The target is a phosphopantetheine-binding protein from Streptomyces.

Target sequence: MDRNVDTNAGRDADTNVGRDADGNVDRNEVFARLVETVSAEDDSIDVSRIRLDETPFHAYGLTSLTQLRVGSRVAELFGIPFRDSDALLALSPLGLVTLVERRLAGAA

Starting minibinder sequence: SVPAQIIRDVENAIENVRKDLSKVRGLVKKSEDPLKTLKFLGDLILAVIPSQKTYYVGKAEATGNLEVKEKVKKMIEDIRAEAKRRIEKIRKEL

Predicted complex (target, then binder):
Amino acid sequence: MDRNVDTNAGRDADTNVGRDADGNVDRNEVFARLVETVSAEDDSIDVSRIRLDETPFHAYGLTSLTQLRVGSRVAELFGIPFRDSDALLALSPLGLVTLVERRLAGAA
Amino acid sequence: SVPAQIIRDVENAIENVRKDLSKVRGLVKKSEDPLKTLKFLGDLILAVIPSQKTYYVGKAEATGNLEVKEKVKKMIEDIRAEAKRRIEKIRKEL
């Protein structure tokens, strides 16, 4: 059954960064902030090559510690928790964006 | 060439692991709980290596060049062993 998105979107629209006007998670905003964060953490990385897919961060040249800082900083920007175990799930841009999406959806 | 670029990329990945390893002792000493911090940083560094293996062995496999594939596997196993050894050495110092 197709639920009326407008009915639910109004309640979700009061919530956090990373959501569009209808309250849905805006993964393009999450990805944009991810890319900005990589650039801020290591200016030697060619962030123009980064794609929202399973290509691991290490393939772009990020060290594990830089990857951790990026994950932690992105989580902070969106007001979600970032536990030690989350670092191990967020090894790629898609992995990190998916984590953020799930935490934002769960917080609604 | 594609095979030579894959080897250079693996060398760079290995150097990045070594850069992280070089920071571990200092970060652990600054922490409120050195043993917990060492376990976390060690687990993080070691968890990336299987991803590196899957990624670079897969790229090497796509070339059809068995020699490159085997060299990549060896390089990654060597850095994994080095990382484990260096993390354990720091643990024994605590």
């Amino acid at each position: 059954m197709d639920r009326n998105v407008d009915t639910n979107a109004g309640r979700d629209a009061d919530t956090n960064v990373g959501r569009d006007a209808d309250g849905n998670v805006d993964r393009n905003e999450v990805f944009a902030r991810l890319v900005e964060t990589v650039s801020a953490e290591d200016d030697s990385i060619d962030v123009s090559r980064i794609r929202l897919d399973e290509t691991p961060f290490h393939a772009y040249g990020l060290t594990s510690l830089t990857q951790l800082r990026v994950g932690s900083r992105v989580a902070e920007l969106f007001g979600i928790p970032f536990r030690d175990s989350d670092a191990l799930l967020a090894l790629s841009p898609l992995g990190l964006v998916t984590l953020v999406e799930r935490r934002l959806a769960g917080a609604a | 060439s594609v095979p030579a670029q894959i080897i250079r990329d693996v060398e760079n990945a290995i150097e990045n692991v070594r850069k992280d390893l070089s920071k571990v002792r200092g970060l652990v000493k600054k922490s409120e709980d050195p043993l917990k911090t060492l376990k976390f940083l060690g687990d993080l560094i070691l968890a990336v290596i299987p991803s590196q293996k899957t990624y670079y062995v897969g790229k090497a496999e796509a070339t059809g060049n068995l020699e490159v594939k085997e060299k990549v596997k060896k390089m990654i196993e060597d850095i994994r062993a080095e990382a484990k050894r260096r993390i354990e050495k720091i643990r024994k110092e605590l």

Every structure here, and every gain, loss or tie, is a computed estimate rather than a measurement.

Good or bad for predicted binding: proline in place of the binder's Glu32, a loop residue with no lasting target contact?

Result: Neither good nor bad. Pro32 also stays off the target, which probably explains the tie. Only improvements are carried forward, so the starting design remains the running best.

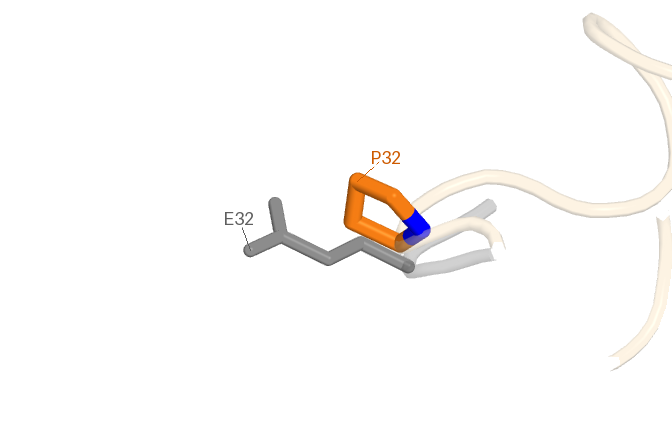
Proline (orange) in place of Glu32 (gray), with no target residue, otherwise blue, near enough to draw. In every panel, a dashed line is a polar contact in that particular model; the text counts only contacts that most of the models share.

Are serine in place of Asp20 and aspartate in place of Ser51 harmful or helpful to the modelled complex? Asp20, on binder helix 1, nestles against target Thr63, Ser64 and Leu65, hydrogen-bonding to Thr63 and the backbone of the other two. Ser51, on helix 2, hydrogen-bonds to target His58.

Result: Very harmful. No reliable binding arrangement emerges. Both mutations alter hydrogen-bonding residues, so either could be responsible.

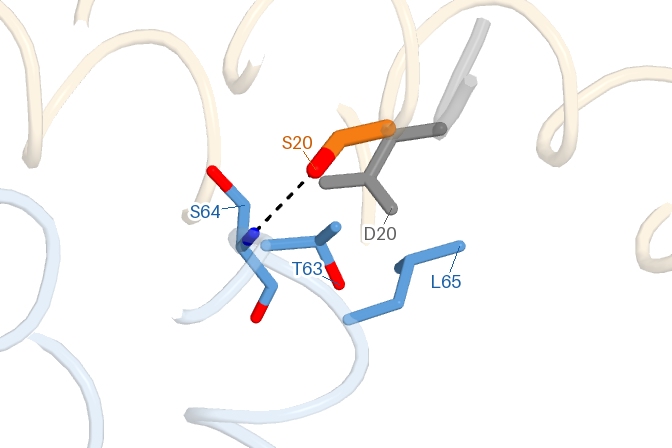
Serine in place of Asp20, beside target Thr63, Ser64 and Leu65.

Is a candidate with tyrosine in place of Phe40 and glycine in place of Gln52 predicted to improve on the running best? On helix 2, Phe40 rests against target Leu68, Asp84 and Ala87, while Gln52 touches target His58 and hydrogen-bonds to it through its own backbone.

Result: No, a large step backward. The binder's placement becomes uncertain. Tyrosine's hydroxyl may fit poorly, or glycine may loosen the helix.

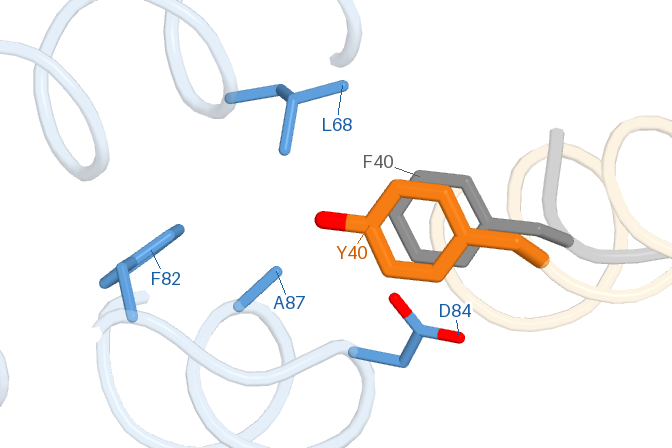
Tyrosine in place of Phe40, near target Leu68, Phe82, Asp84 and Ala87.

Which way does predicted affinity move with valine in place of Asp20, the hydrogen-bonding partner of target Thr63, Ser64 and Leu65?

Result: Sharply downward. No convincing complex is found. Valine's nonpolar side chain cannot accept hydrogen bonds, and a carboxylate probably suits the exposed backbone amides at the start of this target helix.

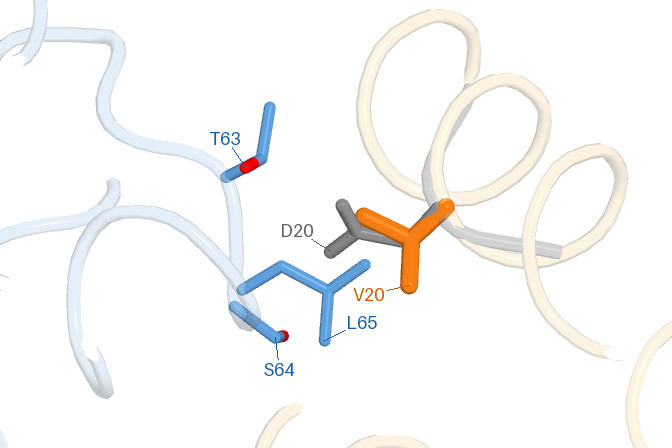
Valine in place of Asp20, overlaid on the earlier pose beside target Thr63, Ser64 and Leu65.

Should glycine in place of Asp20, removing the side chain that meets those same target residues, count as a predicted downgrade?

Result: Yes, a severe downgrade. The binder sits differently, with Gly20 only grazing target Leu88. As with valine, losing aspartate's hydrogen bonds is the likely cause.

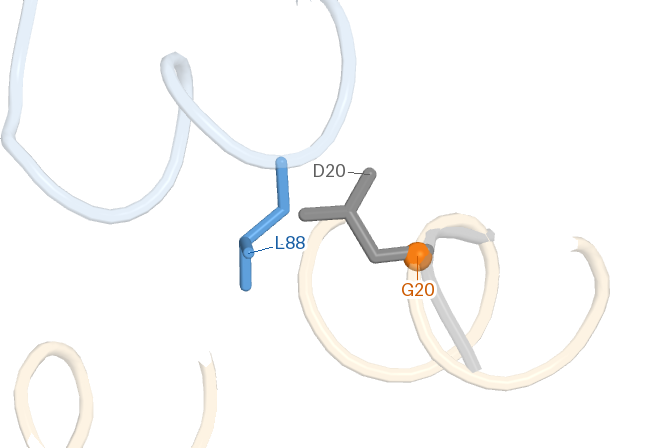
Glycine in place of Asp20 near target Leu88, with the old binder overlaid on the new pose.

Good or bad for predicted binding: glutamine in place of Asp20 and threonine in place of Tyr56? Asp20 bonds to the target stretch from Thr63 to Leu65, and Tyr56, on helix 2, just brushes target His58 and Ala59.

Result: Very bad. The binder cannot be placed with confidence. Glutamine is longer than aspartate and uncharged, which may spoil the fit, though the threonine could also contribute.

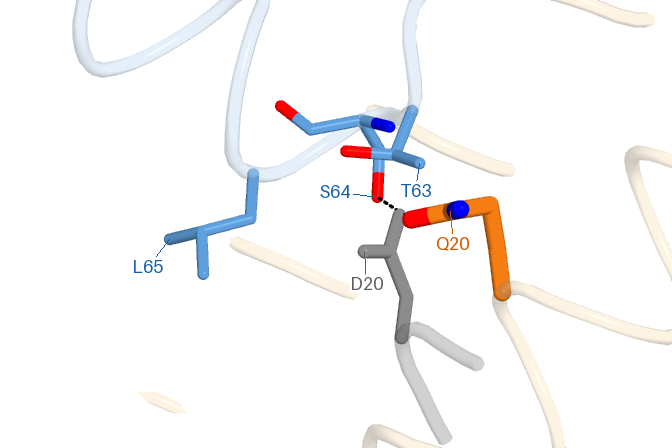
Glutamine in place of Asp20, beside target Thr63, Ser64 and Leu65.

Is lysine in place of Ile45, a helix 2 residue that only skims target Ser64, harmful or helpful to the modelled complex?

Result: Very harmful. No dependable pose remains. So slight a contact does not explain the loss; perhaps isoleucine supports the binder's own fold.

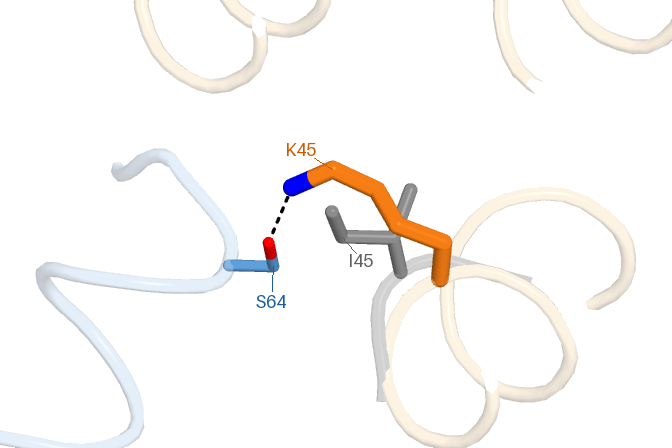
Lysine in place of Ile45, near target Ser64.

Is leucine in place of Phe40, whose ring lies against target Leu68, Asp84 and Ala87, predicted to improve on the running best?

Result: No, a step backward. Leu40 keeps only the contact with target Asp84. The smaller side chain apparently cannot cover the nonpolar surface that the ring reaches.

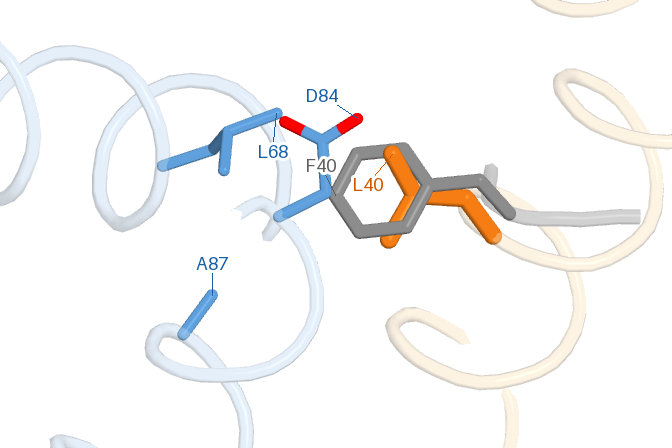
Leucine in place of Phe40, with target Leu68, Asp84 and Ala87.

Which way does predicted affinity move with methionine in place of Asn16? This helix 1 asparagine hydrogen-bonds to the backbone of target Gly61 and leans on target Thr63.

Result: Steeply downward. Met16 touches both residues but lacks the hydrogen bond. Binder Asp20 gains a bond to target Ser64, yet binder Ser51 and Gln52 lose theirs to target His58, suggesting that the longer side chain shifts the wider interface.

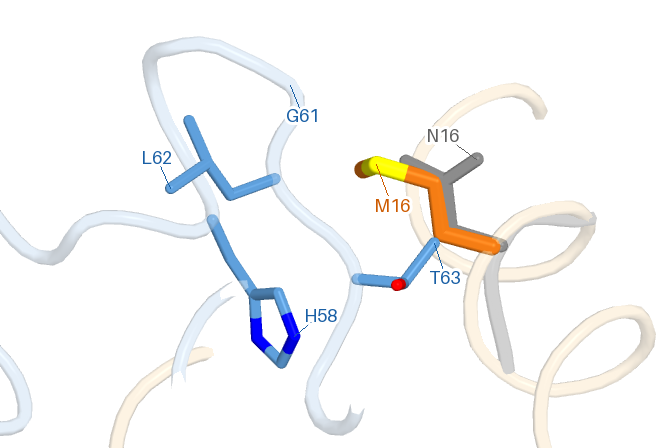
Methionine in place of Asn16, with target His58, Gly61, Leu62 and Thr63.

Should serine in place of Asp20, with methionine in place of Leu44, count as a predicted downgrade? Asp20 bonds to target Thr63, Ser64 and Leu65, while Leu44, on helix 2, sits against target Ser64 and Leu68.

Result: Yes, a large downgrade. The candidate has no trustworthy position on the target. Losing Asp20 could be enough, so methionine's own effect is unknown.

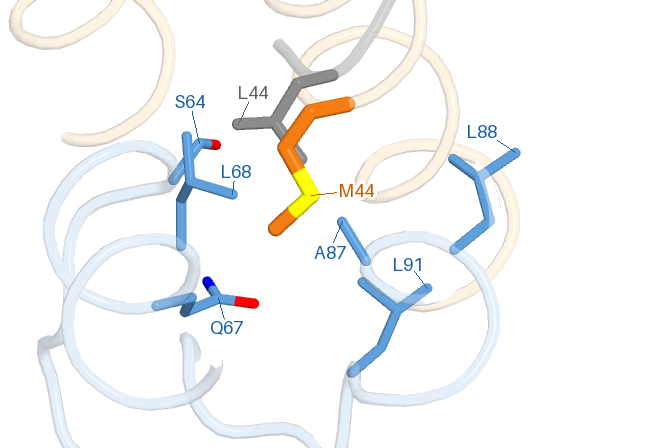
Methionine in place of Leu44, among target residues including Ser64, Leu68 and Leu88.

Good or bad for predicted binding: tyrosine in place of Asn16 and methionine in place of Phe40? The asparagine meets target Gly61 and Thr63, and the phenylalanine covers target Leu68, Asp84 and Ala87.

Result: Very bad. No clear binding mode appears. Tyrosine may crowd the target loop and methionine may substitute poorly for a flat ring, but the effects cannot be separated.

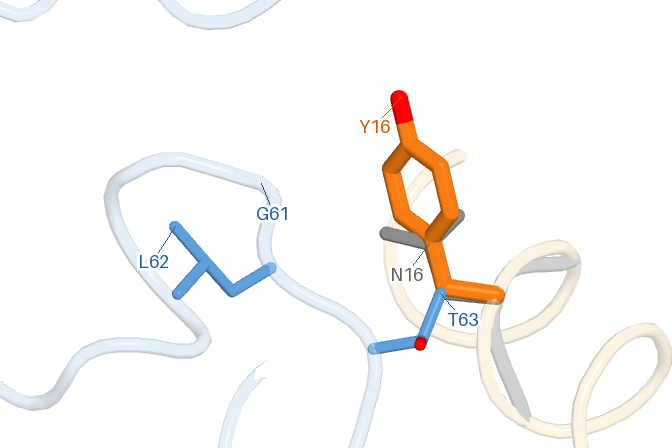
Tyrosine in place of Asn16, overlaid on the earlier pose beside target Gly61, Leu62 and Thr63.

Are isoleucine in place of Phe40 and lysine in place of Tyr55 harmful or helpful to the modelled complex? Phe40 contacts target Leu68, Asp84 and Ala87; Tyr55, further along helix 2, lies against target Pro56, His58 and Ala59.

Result: Very harmful. The docking becomes unreliable. Both mutations remove broad aromatic surfaces, and either loss might account for it.

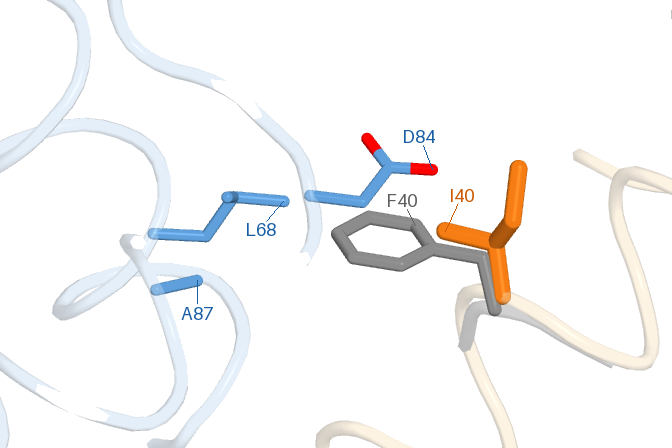
Isoleucine in place of Phe40, overlaid on the earlier pose beside target Leu68, Asp84 and Ala87.

Is tryptophan in place of Asn16, the partner of target Gly61 and Thr63, predicted to improve on the running best?

Result: No, a long step backward. No credible pose is found. Together with the methionine result, this suggests that the target loop prefers a small, polar neighbour.

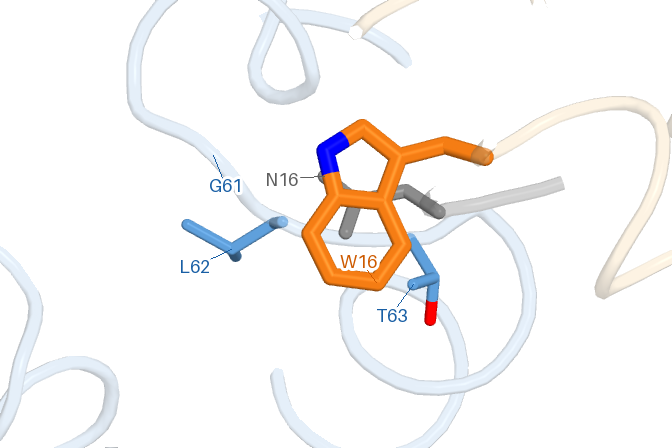
Tryptophan in place of Asn16, near target Gly61, Leu62 and Thr63.

Which way does predicted affinity move with glutamate in place of Lys23, a helix 1 residue resting on target Leu65?

Result: Strongly upward. Glu23 keeps that contact and forms a salt bridge with target Arg69, so the charge reversal probably turns repulsion into attraction. Binder Asp20 gains a hydrogen bond to target Ser64, and binder Val24 and Leu41 meet target Leu65 as binder Leu27 leaves it. This candidate becomes the running best.

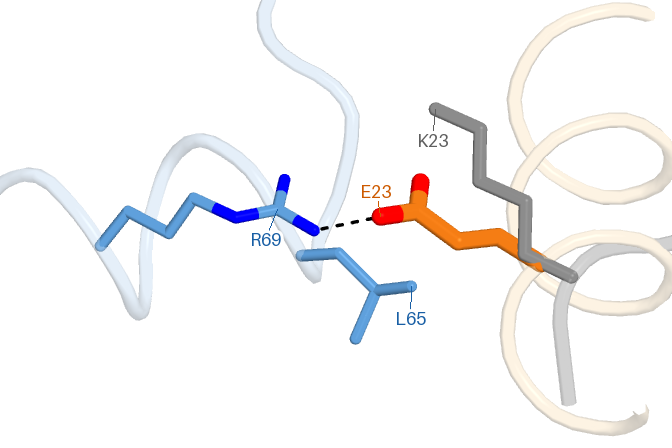
Glutamate in place of Lys23, with target Leu65 and Arg69.

With Glu23 carried forward, should methionine in place of Gln52 count as a predicted downgrade? Gln52 touches target His58 and hydrogen-bonds to it.

Result: No, essentially a lateral move. Met52 keeps both interactions, and binder Leu27 regains target Leu65. The hydrogen bond uses the binder's backbone, which likely explains why this swap is tolerated. The running best keeps Gln52.

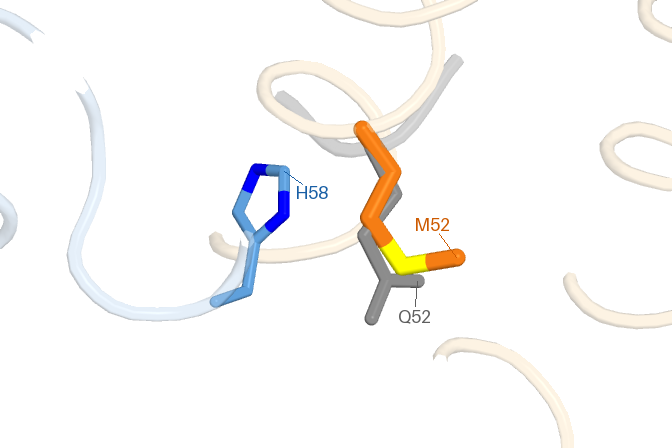
Methionine in place of Gln52, beside target His58.

Good or bad for predicted binding: lysine in place of Asn16 and arginine in place of Leu44? The asparagine engages target Gly61 and Thr63, and the leucine adjoins target Ser64 and Leu68.

Result: Very bad. Lys16 touches target Gly61 and Thr63 and preserves the backbone hydrogen bond. Arg44 instead meets target Ala87, bonding to its backbone, and binder Asp20 loses its added bond to target Ser64. Long, positive side chains may suit these sites poorly, though neither can be singled out.

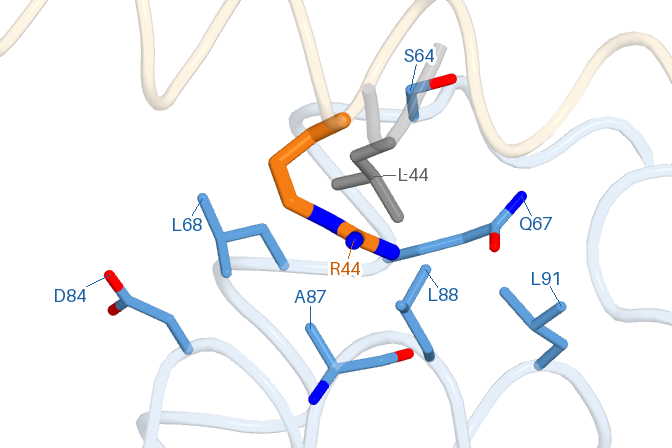
Arginine in place of Leu44, among target residues including Ser64, Leu68 and Ala87.

Are aspartate in place of Pro50 and methionine in place of Gln52 harmful or helpful to the modelled complex? Pro50, within helix 2, has no persistent target contact, while Gln52 engages target His58.

Result: Helpful, and both are kept. Asp50 makes no lasting contact either, and Met52 preserves the packing and backbone bond with target His58. Binder Leu27, Leu44 and Tyr56 gain contacts with target Leu65, Leu88 and His58, respectively. Binder Glu23 loses its salt bridge, and binder Val24 and Leu41 leave target Leu65. Since Met52 alone is neutral, Asp50 seems to matter, by itself or in combination, perhaps because removing proline lets the helix settle differently.

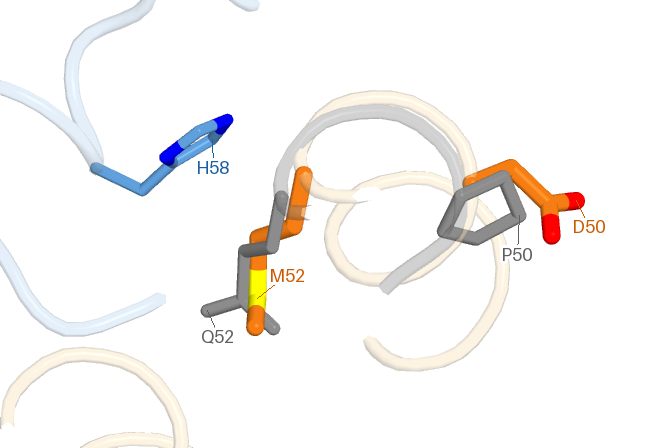
Methionine in place of Gln52 and aspartate in place of Pro50, with target His58.

The best design overall carries Glu23, Asp50 and Met52. It is predicted to bind far better than the start, with a confidently modelled interface.

Final sequence: SVPAQIIRDVENAIENVRKDLSEVRGLVKKSEDPLKTLKFLGDLILAVIDSMKTYYVGKAEATGNLEVKEKVKKMIEDIRAEAKRRIEKIRKEL

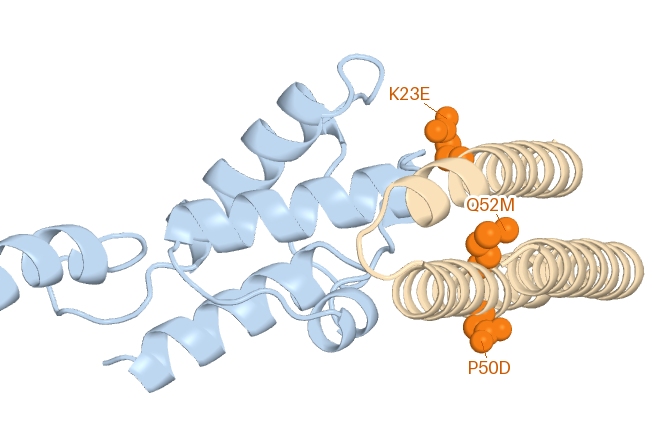
The final complex, with the target pale blue, the binder pale orange and the mutated side chains as orange spheres.

On binder helix 1, the predictions favor short hydrogen-bonding side chains: Asn16 for the backbone of target Gly61, and Asp20 for the start of the target helix at Ser64 and Leu65. They also favor glutamate over lysine at binder position 23, near target Arg69, although the final model lacks that salt bridge. Binder Leu27 adds nonpolar contact with target Leu65.

On helix 2, they favor aromatic Phe40 and nonpolar Leu44 against the target surface around Leu68, Ala87 and Leu88. Binder Val48, Ser51, Met52, Tyr55 and Tyr56 surround target His58 with packing and hydrogen bonds, though only position 52 is tested alone, and it accepts glutamine or methionine. Aspartate in place of Pro50 is favored alongside Met52.

The predictions argue against replacing Asp20, enlarging Asn16, giving up the ring of Phe40 or putting lysine in place of Ile45. Positive charges at binder positions 44 and 55 are also suspect, though both appear only in paired mutations.